# Mutating an antibody Fv against a PadR family regulator

An aspartate on a helix of the target offered both a negative charge and hydrogen-bond acceptors, and both antibody chains met around it. The target was a PadR family transcriptional regulator from Actinomycetota.

Target sequence: MSRASVVLAALSGDPTSTSDLYDRVGYGTLVRVGLVAYEAFRAELVSLSDAGLAEGETPDDGPTMWRLREAPASSDDA

Starting Fv: VH: QVQLVQSGAEVKKPGASVKVSCKASGYIFTNNYSHWVRQAPGQGLEWMGRIVENNGNTKYAPRLQDRVTMTRDTSTSTVYMELSSLRSEDTAVYYCARGYSSLTPMKYWGQGTTVTVSS VL: DVVMTQSPLSLPVTLGQPASISCKSSQSVLDYDGDARLNWFQQRPGQSPRRLIYEASLRSSGVPDRFSGSGSGTDFTLKISRVEAEDVGVYYCMQNLRFPYTFGQGTRLEIK

Here is the predicted structure of the unmutated complex.
């Protein structure tokens, strides 16, 4: 299981903070994919956002909240 | 692979308007952040504004906001920038630049469109 | 507006030697989480800009690992560990925390 797939599986349509996603994945899984370092976990989220798979929003007075972005318009079924 | 292709060079007189297009080809999500950045000859980069493809929301640089309009056509993955009341100091290369996230801007760049404003 | 100030503006470098470019912002470009909204772009002669670095230190896909970014708050650095001929061009920092987004004035890297 890749780092990207682990992080994607933790995301949903509900906006969720970095720290809550980290806790949701869990230590054992984080060790297995090499994402125990919090900054590495956050970097994976940012990378997924840059790839268009996740969306991060930073409120003026709160942490960045992440959610799963919908699949591209040209889906695999097309 | 994603490519941004801009419309061709323009020569305009002062007072005219110009509309530049930027079409994406390849794998594109509908909720893209499209920016326009210009570069006068021999000068640095100036951010002009940004449009969100999904909902059409715009933010413009304050010094241009009275003259710039950005629009999009989501069905063709095309964004447009129109600059009115052209002056000689608007002579520049105009770039479109797109990213999937506001956190990670300008991942892809167009080839640039030269706009020359001369009397 | 957030003013981005680069130094040096002109940077002659011997091939194979390191290069370092400074970018300073007039106010913090850290978001609530302490993450920097700071980017670096390279513009080779006659070409469109290319993103090198986002969030101060994250390398864009396809960018060689001799490029690295660092810094926080108001003080940022782009380093090239060993300059190659293809690195000739102008380098810009840009902040994307506050509208309007603003670029530094550029640093021209040349081989001497």
């Amino acid at each position: 299981m890749s780092r990207a797939s682990v992080v994607l599986a933790a995301l949903s349509g509900d906006p969720t903070s970095t720290s809550d996603l980290y806790d949701r994945v869990g230590y054992g899984t984080l060790v297995r994919v090499g994402l125990v370092a919090y900054e590495a976990f956050r970097a994976e989220l940012v990378s997924l956002s840059d790839a268009g798979l996740a969306e991060g929003e930073t409120p003026d007075d709160g942490p960045t909240m992440w959610r799963l972005r919908e699949a591209p318009a040209s889906s695999d079924d097309a | 692979q994603v490519q941004l292709v801009q419309s061709g060079a323009e020569v305009k007189k002062p007072g005219a308007s110009v509309k530049v297009s930027c079409k994406a080809s390849g794998y594109i999500f509908t909720n893209n952040y499209s920016h326009w950045v210009r570069q006068a000859p021999g000068q640095g980069l100036e951010w002009m504004g940004r449009i969100v493809e999904n909902n059409g929301n715009t933010k413009y640089a304050p010094r241009l906001q009275d003259r710039v309009t950005m629009t999009r056509d989501t069905s063709t993955s095309t964004v447009y920038m129109e600059l009115s009341s052209l002056r000689s100091e608007d002579t520049a290369v105009y770039y479109c630049a797109r990213g999937y996230s506001s956190l990670t801007p300008m991942k892809y760049w167009g080839q640039g469109t030269t706009v020359t404003v001369s009397s | 507006d957030v003013v981005m100030t680069q130094s040096p503006l002109s940077l002659p470098v011997t091939l194979g030697q390191p290069a370092s470019i400074s970018c300073k912002s007039s106010q913090s470009v850290l978001d609530y989480d302490g993450d920097a909204r700071l980017n670096w772009f390279q513009q080779r002669p006659g070409q469109s800009p290319r993103r090198l670095i986002y969030e101060a230190s994250l390398r864009s896909s396809g960018v060689p690992d001799r490029f690295s970014g660092s810094g926080s708050g108001t003080d940022f650095t782009l380093k090239i560990s060993r300059v190659e001929a293809e690195d000739v061009g102008v380098y810009y920092c840009m902040q994307n925390l506050r509208f309007p987004y603003t670029f530094g004035q550029g640093t021209r890297l040349e081989i001497k």

All structures and changes in binding described here were predicted, not measured. Numbering runs sequentially along each chain, without an antibody scheme.

In the starting model, that aspartate, target Asp50, formed salt bridges with heavy-chain Lys107 and light-chain Arg51 and a hydrogen bond with heavy-chain Thr104. Each variant was built on and compared with the working design, the best so far, which was initially the starting Fv.

## Light-chain D33Y + R37T

These CDR-L1 mutations were predicted to weaken binding greatly. Light-chain Asp33 had rested against target Pro63 and hydrogen-bonded to the backbone and side chain of target Thr64, while light-chain Arg37 only grazed target Thr58. Tyrosine probably could not reproduce those short-range bonds. The variant gave no reliable pose, so its own contacts were unknown.

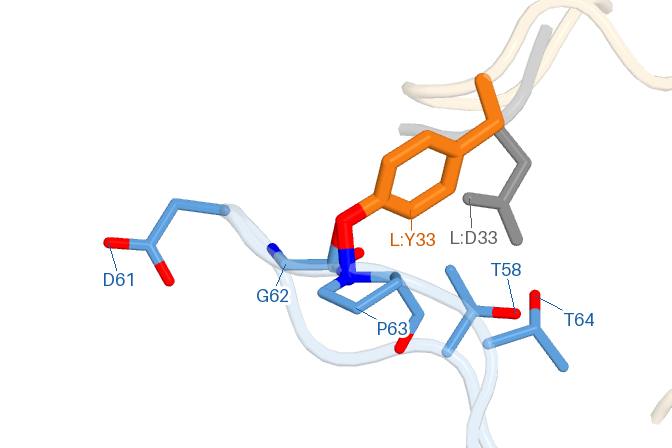
Light-chain D33Y, old side chain in gray and new in orange, with target Thr58, Pro63 and Thr64 in blue. Each close-up shows one of several predicted models, with close polar atoms joined by dashes; the text counts only contacts that most of the models share.

## Heavy-chain F29T + light-chain D33Y

Pairing D33Y with F29T also weakened predicted binding sharply. Heavy-chain Phe29, in CDR-H1, had lain across target Gly52, Arg69, Ala71 and Pro72. Threonine would cover less of that surface, but its effect could not be separated from the loss of the aspartate.

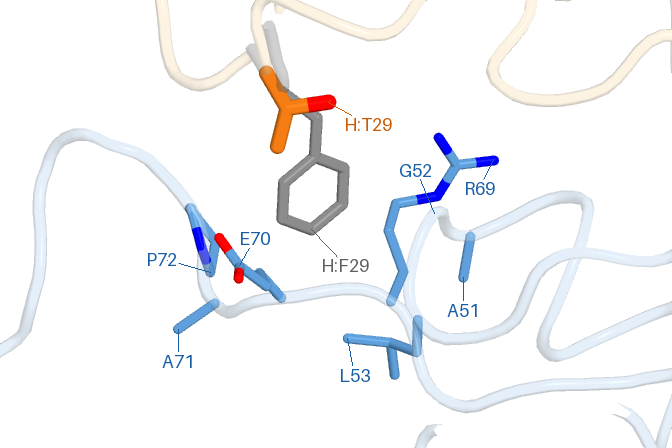
Heavy-chain F29T, overlaid on the earlier pose, near target Gly52, Arg69 and Pro72.

## Heavy-chain S101Y + light-chain Y54W

Much weaker binding was predicted for these two enlargements. Heavy-chain Ser101, in CDR-H3, had hydrogen-bonded to target Ser49, and light-chain Tyr54, in the framework, had covered target Val46 and Asp50. Both already touched the helix, so extra bulk may have crowded it.

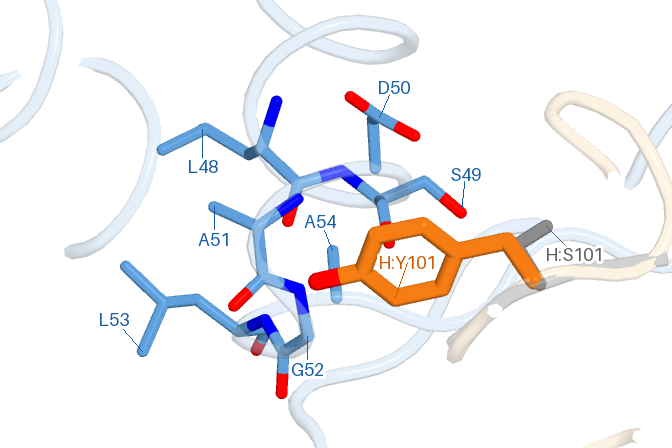
Heavy-chain S101Y, overlaid on the earlier pose, near target Ser49 and Asp50.

## Light-chain R37I + E55W

This variant was predicted to weaken binding severely. Light-chain Glu55, in CDR-L2, had formed a salt bridge with target Arg42 and touched target Val46. Tryptophan cannot supply that charge, which seemed a likelier cost than losing the marginal contact of light-chain Arg37.

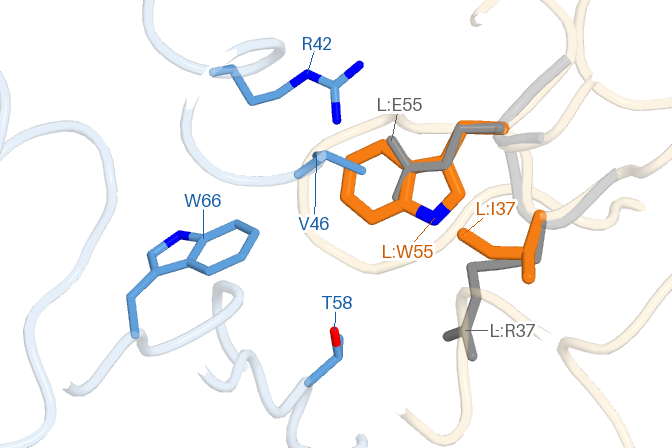
Light-chain R37I + E55W, overlaid on the earlier pose, with target Arg42, Val46 and Thr58.

## Heavy-chain Y27I + Y100S

Replacing both tyrosines weakened predicted binding, though less drastically. Heavy-chain Tyr27, in CDR-H1, had leaned on target Pro72. Heavy-chain Tyr100, in CDR-H3, had covered target Ala51 and Gly52 and made a backbone hydrogen bond with target Arg69. The smaller side chains presumably gave up useful aromatic packing.

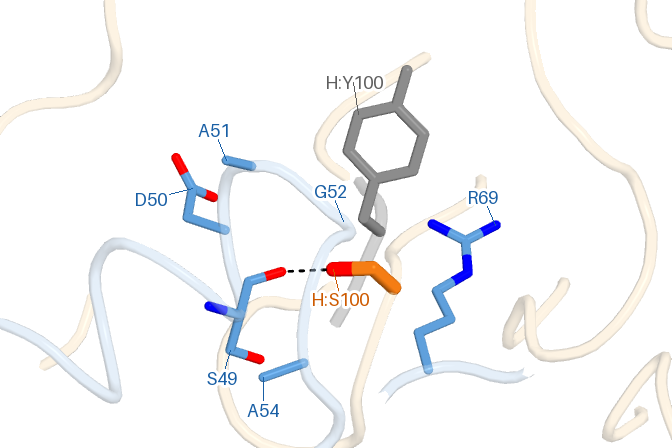
Heavy-chain Y100S beside target Ala51, Gly52 and Arg69.

## Heavy-chain S101G + light-chain E55R

Here binding was expected to weaken greatly. Glycine removed the hydroxyl that had bonded to target Ser49, and arginine reversed the charge facing target Arg42. Repulsion in place of a salt bridge was plausible, although no dependable structure emerged to show it.

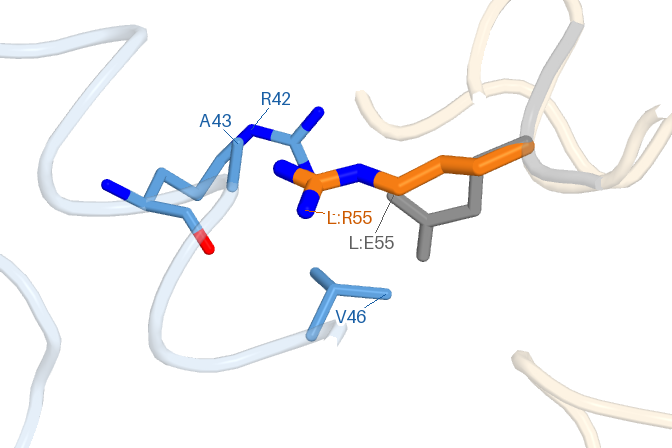
Light-chain E55R, overlaid on the earlier pose, near target Arg42, Ala43 and Val46.

## Heavy-chain F29Y + light-chain D33V

The prediction for this pair was far weaker binding. Valine's side chain cannot hydrogen-bond to target Thr64. Tyrosine kept the ring that had met target Gly52 and Pro72, but added a hydroxyl that may have fitted poorly.

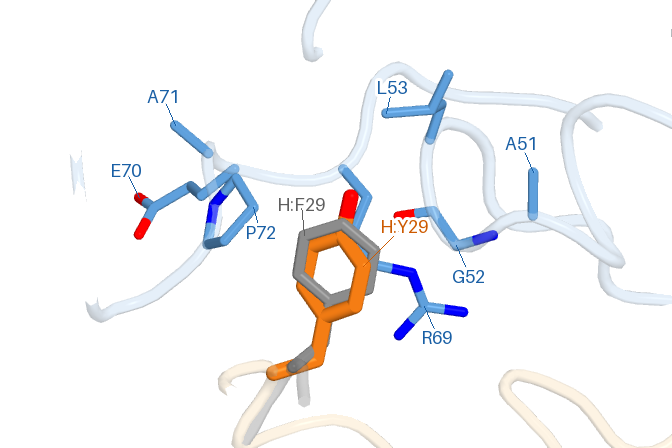
Heavy-chain F29Y, overlaid on the earlier pose, with target Gly52, Arg69 and Pro72.

## Light-chain D31Y + D33T

Exchanging these CDR-L1 aspartates substantially weakened modelled binding. Light-chain Asp31 had touched target Thr58, where tyrosine would need more room. Threonine kept position 33 polar, but a neutral hydroxyl may be a poor substitute for a carboxylate beside target Thr64.

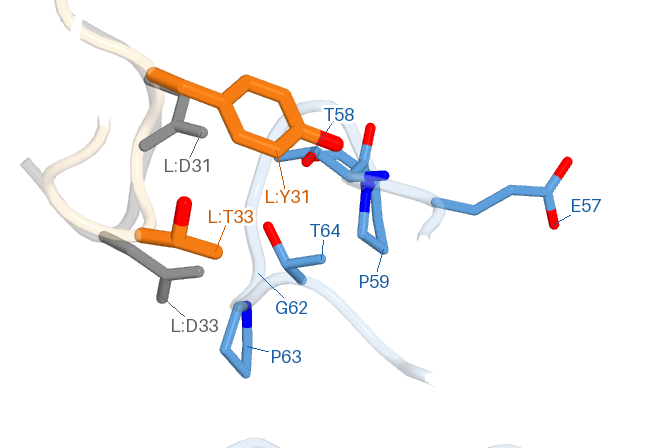
Light-chain D31Y + D33T, overlaid on the earlier pose, near target Thr58, Pro63 and Thr64.

## Heavy-chain L103G + light-chain D33L

Together these were predicted to weaken binding greatly. Heavy-chain Leu103, in CDR-H3, had nestled against target Gly56 and Trp66, and glycine left no side chain to do so. Leucine at light-chain position 33 offered only hydrocarbon to the polar groups of target Thr64. Either loss could have mattered.

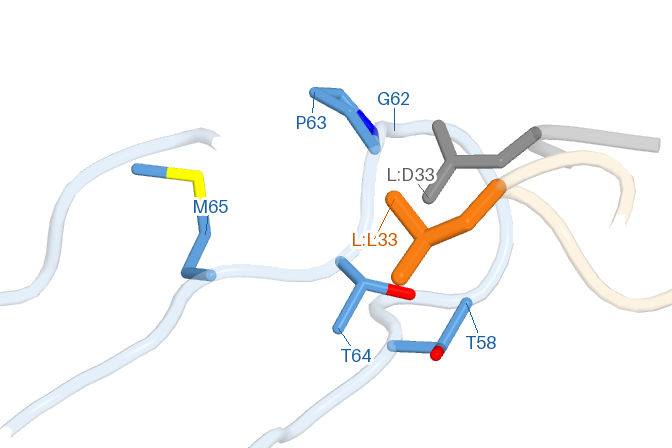
Light-chain D33L, overlaid on the earlier pose, beside target Pro63 and Thr64.

## Heavy-chain F29Y + S101G

Predicted binding weakened steeply with this combination. The light chain was untouched, so these two mutations were costly without their earlier partners. The added hydroxyl near target Gly52, the lost contact with target Ser49 or a more flexible CDR-H3 could each have contributed.

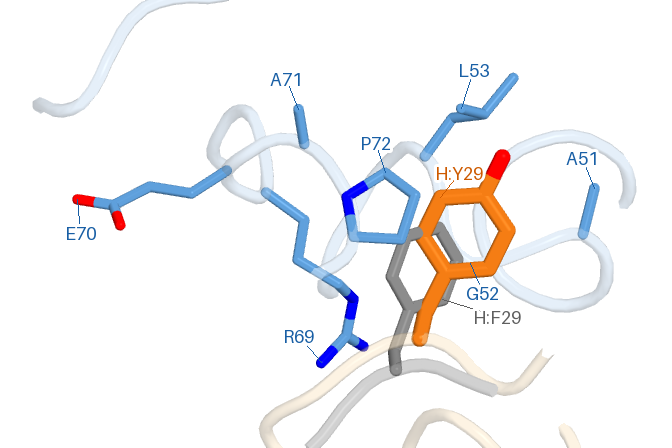
Heavy-chain F29Y among target Gly52, Arg69, Ala71 and Pro72.

## Light-chain Y32S + D33E

This pair was predicted to strengthen binding and was carried into the working design. Light-chain Tyr32 had lain against target Asp61, Gly62 and Pro63, whereas serine hydrogen-bonded to the backbone of target Pro59 and Gly62. Light-chain Glu33 kept the contact with target Pro63 and the hydrogen bonds to Thr64, and added packing against target Arg42 and Thr64.

Unlike the earlier replacements at position 33, glutamate preserved the carboxylate. The exposed backbone of this target loop seemed to suit polar partners, although neither mutation was tested alone.

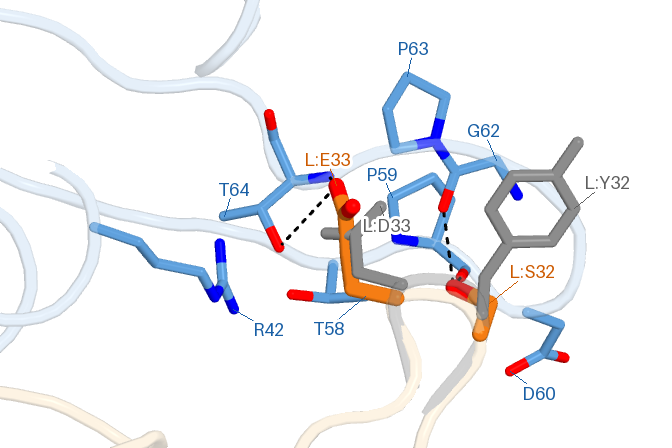
Light-chain Y32S + D33E with target Arg42, Pro59, Gly62 and Thr64.

## Heavy-chain S101A + L103I

Against the new working design, these conservative mutations greatly weakened predicted binding. Alanine could not hydrogen-bond to target Ser49. Isoleucine branches closer to the backbone than leucine and may have fitted less well against target Gly56 and Trp66.

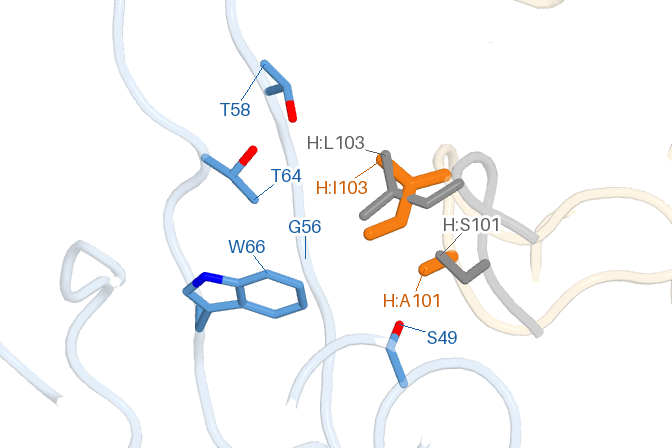
Heavy-chain S101A + L103I near target Ser49, Gly56 and Trp66.

## Heavy-chain N57D + light-chain R98H

Far weaker binding was computed for these mutations in CDR-H2 and CDR-L3. Neither original residue had touched the target consistently, and the variant could not be placed reliably, so contacts did not explain the result.

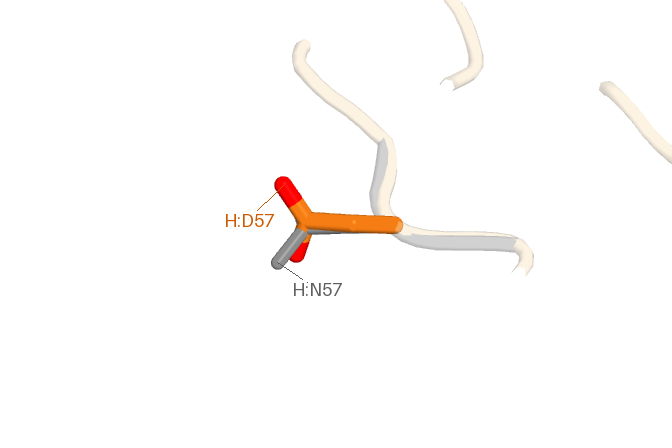
Heavy-chain N57D, overlaid on the earlier pose, with no target residue close enough to draw.

## Heavy-chain Y100E + light-chain E33F

These mutations were predicted to weaken binding severely. Y100E put a charge in place of the ring that had met target Ala51, Gly52 and Arg69, while E33F removed the carboxylate bonded to target Thr64. Both patches probably lost chemistry that suited them.

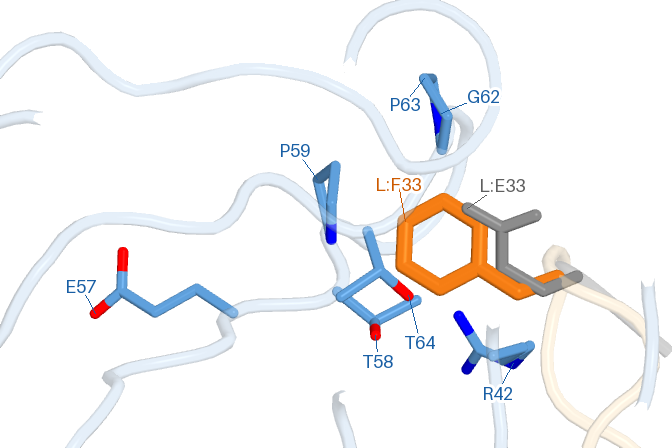
Light-chain E33F, overlaid on the earlier pose, near target Arg42, Pro63 and Thr64.

## Heavy-chain N31K + E53T

Stronger binding was predicted, and both mutations joined the working design. Heavy-chain Asn31, in CDR-H1, had hydrogen-bonded to target Glu55. Lysine formed salt bridges with target Glu55 and Glu57 and kept the backbone hydrogen bond with target Arg69, apparently outweighing the like charge of nearby target Arg67.

Heavy-chain position 53, in CDR-H2, made no lasting contact before or after. Removing its negative charge may still have helped, so lysine could not take sole credit.

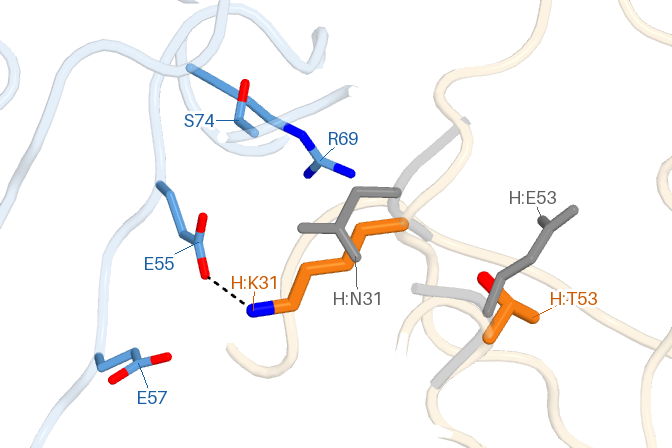
Heavy-chain N31K + E53T with target Glu55, Glu57 and Arg69.

## Light-chain D35N + R37K

This CDR-L1 pair strengthened predicted binding and was kept. Light-chain Asp35 had formed a salt bridge with target Arg42 but also sat near the like-charged target Glu39. Asparagine hydrogen-bonded to and packed against that arginine, possibly relieving repulsion from the glutamate.

Light-chain Lys37 stayed close to the positive charge of target Arg42 and lacked the hydrogen bond that its predecessor had made to target Thr58 in the working design. The hydrogen bond from heavy-chain Ser101 to target Ser49 also disappeared, as did a salt bridge that light-chain Glu33 had by then formed with target Arg42. Contacts therefore explained the gain only partly.

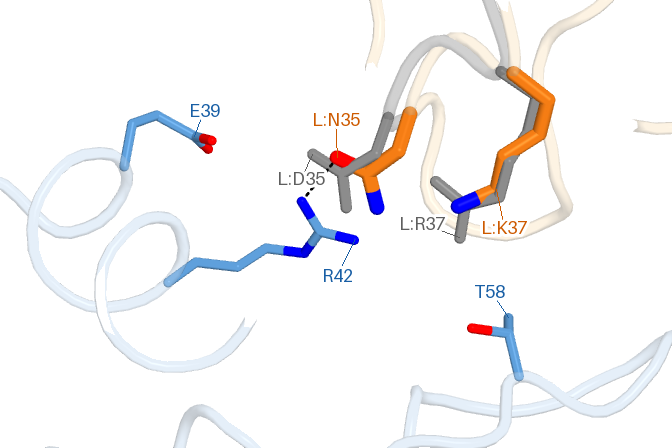
Light-chain D35N + R37K beside target Glu39, Arg42 and Thr58.

## The final design and what the target wants

The best design combined heavy-chain N31K + E53T with light-chain Y32S + D33E + D35N + R37K, and was predicted to bind far more strongly than the starting Fv, with a confidently modelled interface.

Final Fv: VH: QVQLVQSGAEVKKPGASVKVSCKASGYIFTKNYSHWVRQAPGQGLEWMGRIVTNNGNTKYAPRLQDRVTMTRDTSTSTVYMELSSLRSEDTAVYYCARGYSSLTPMKYWGQGTTVTVSS VL: DVVMTQSPLSLPVTLGQPASISCKSSQSVLDSEGNAKLNWFQQRPGQSPRRLIYEASLRSSGVPDRFSGSGSGTDFTLKISRVEAEDVGVYYCMQNLRFPYTFGQGTRLEIK

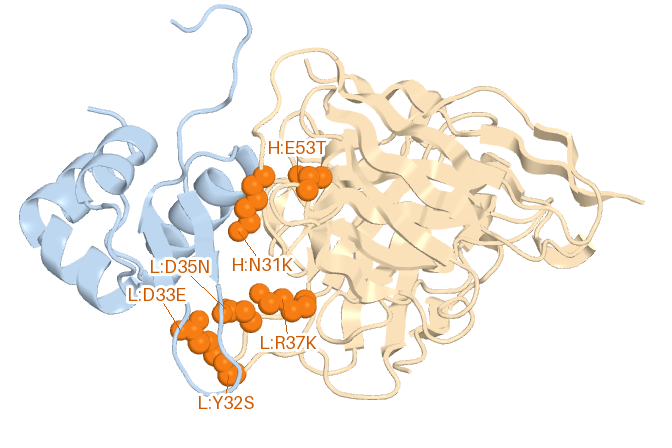
The final complex, with the target pale blue, the binder pale orange and the mutated side chains as orange spheres.

The predictions favored a binder that held target Asp50 with heavy-chain Thr104 and Lys107 and light-chain Arg51, and met target Arg42 with acidic light-chain Glu55 and neutral, polar Asn35. They also favored light-chain Ser32 and a carboxylate at position 33 along the target loop ending in Thr64, and positive heavy-chain Lys31 facing target Glu55. Packing came from aromatic heavy-chain Phe29 and Tyr100 around target Gly52, heavy-chain Leu103 on target Trp66, and light-chain Tyr54 and Leu58 on target Val46.

The predictions disfavored variants that removed the acid at light-chain position 33 or 55, reshaped those heavy-chain packing residues, or replaced the small, polar heavy-chain Ser101. Because mutations came in pairs and none of the rejected variants yielded a trustworthy pose, these preferences at single positions remain inferences.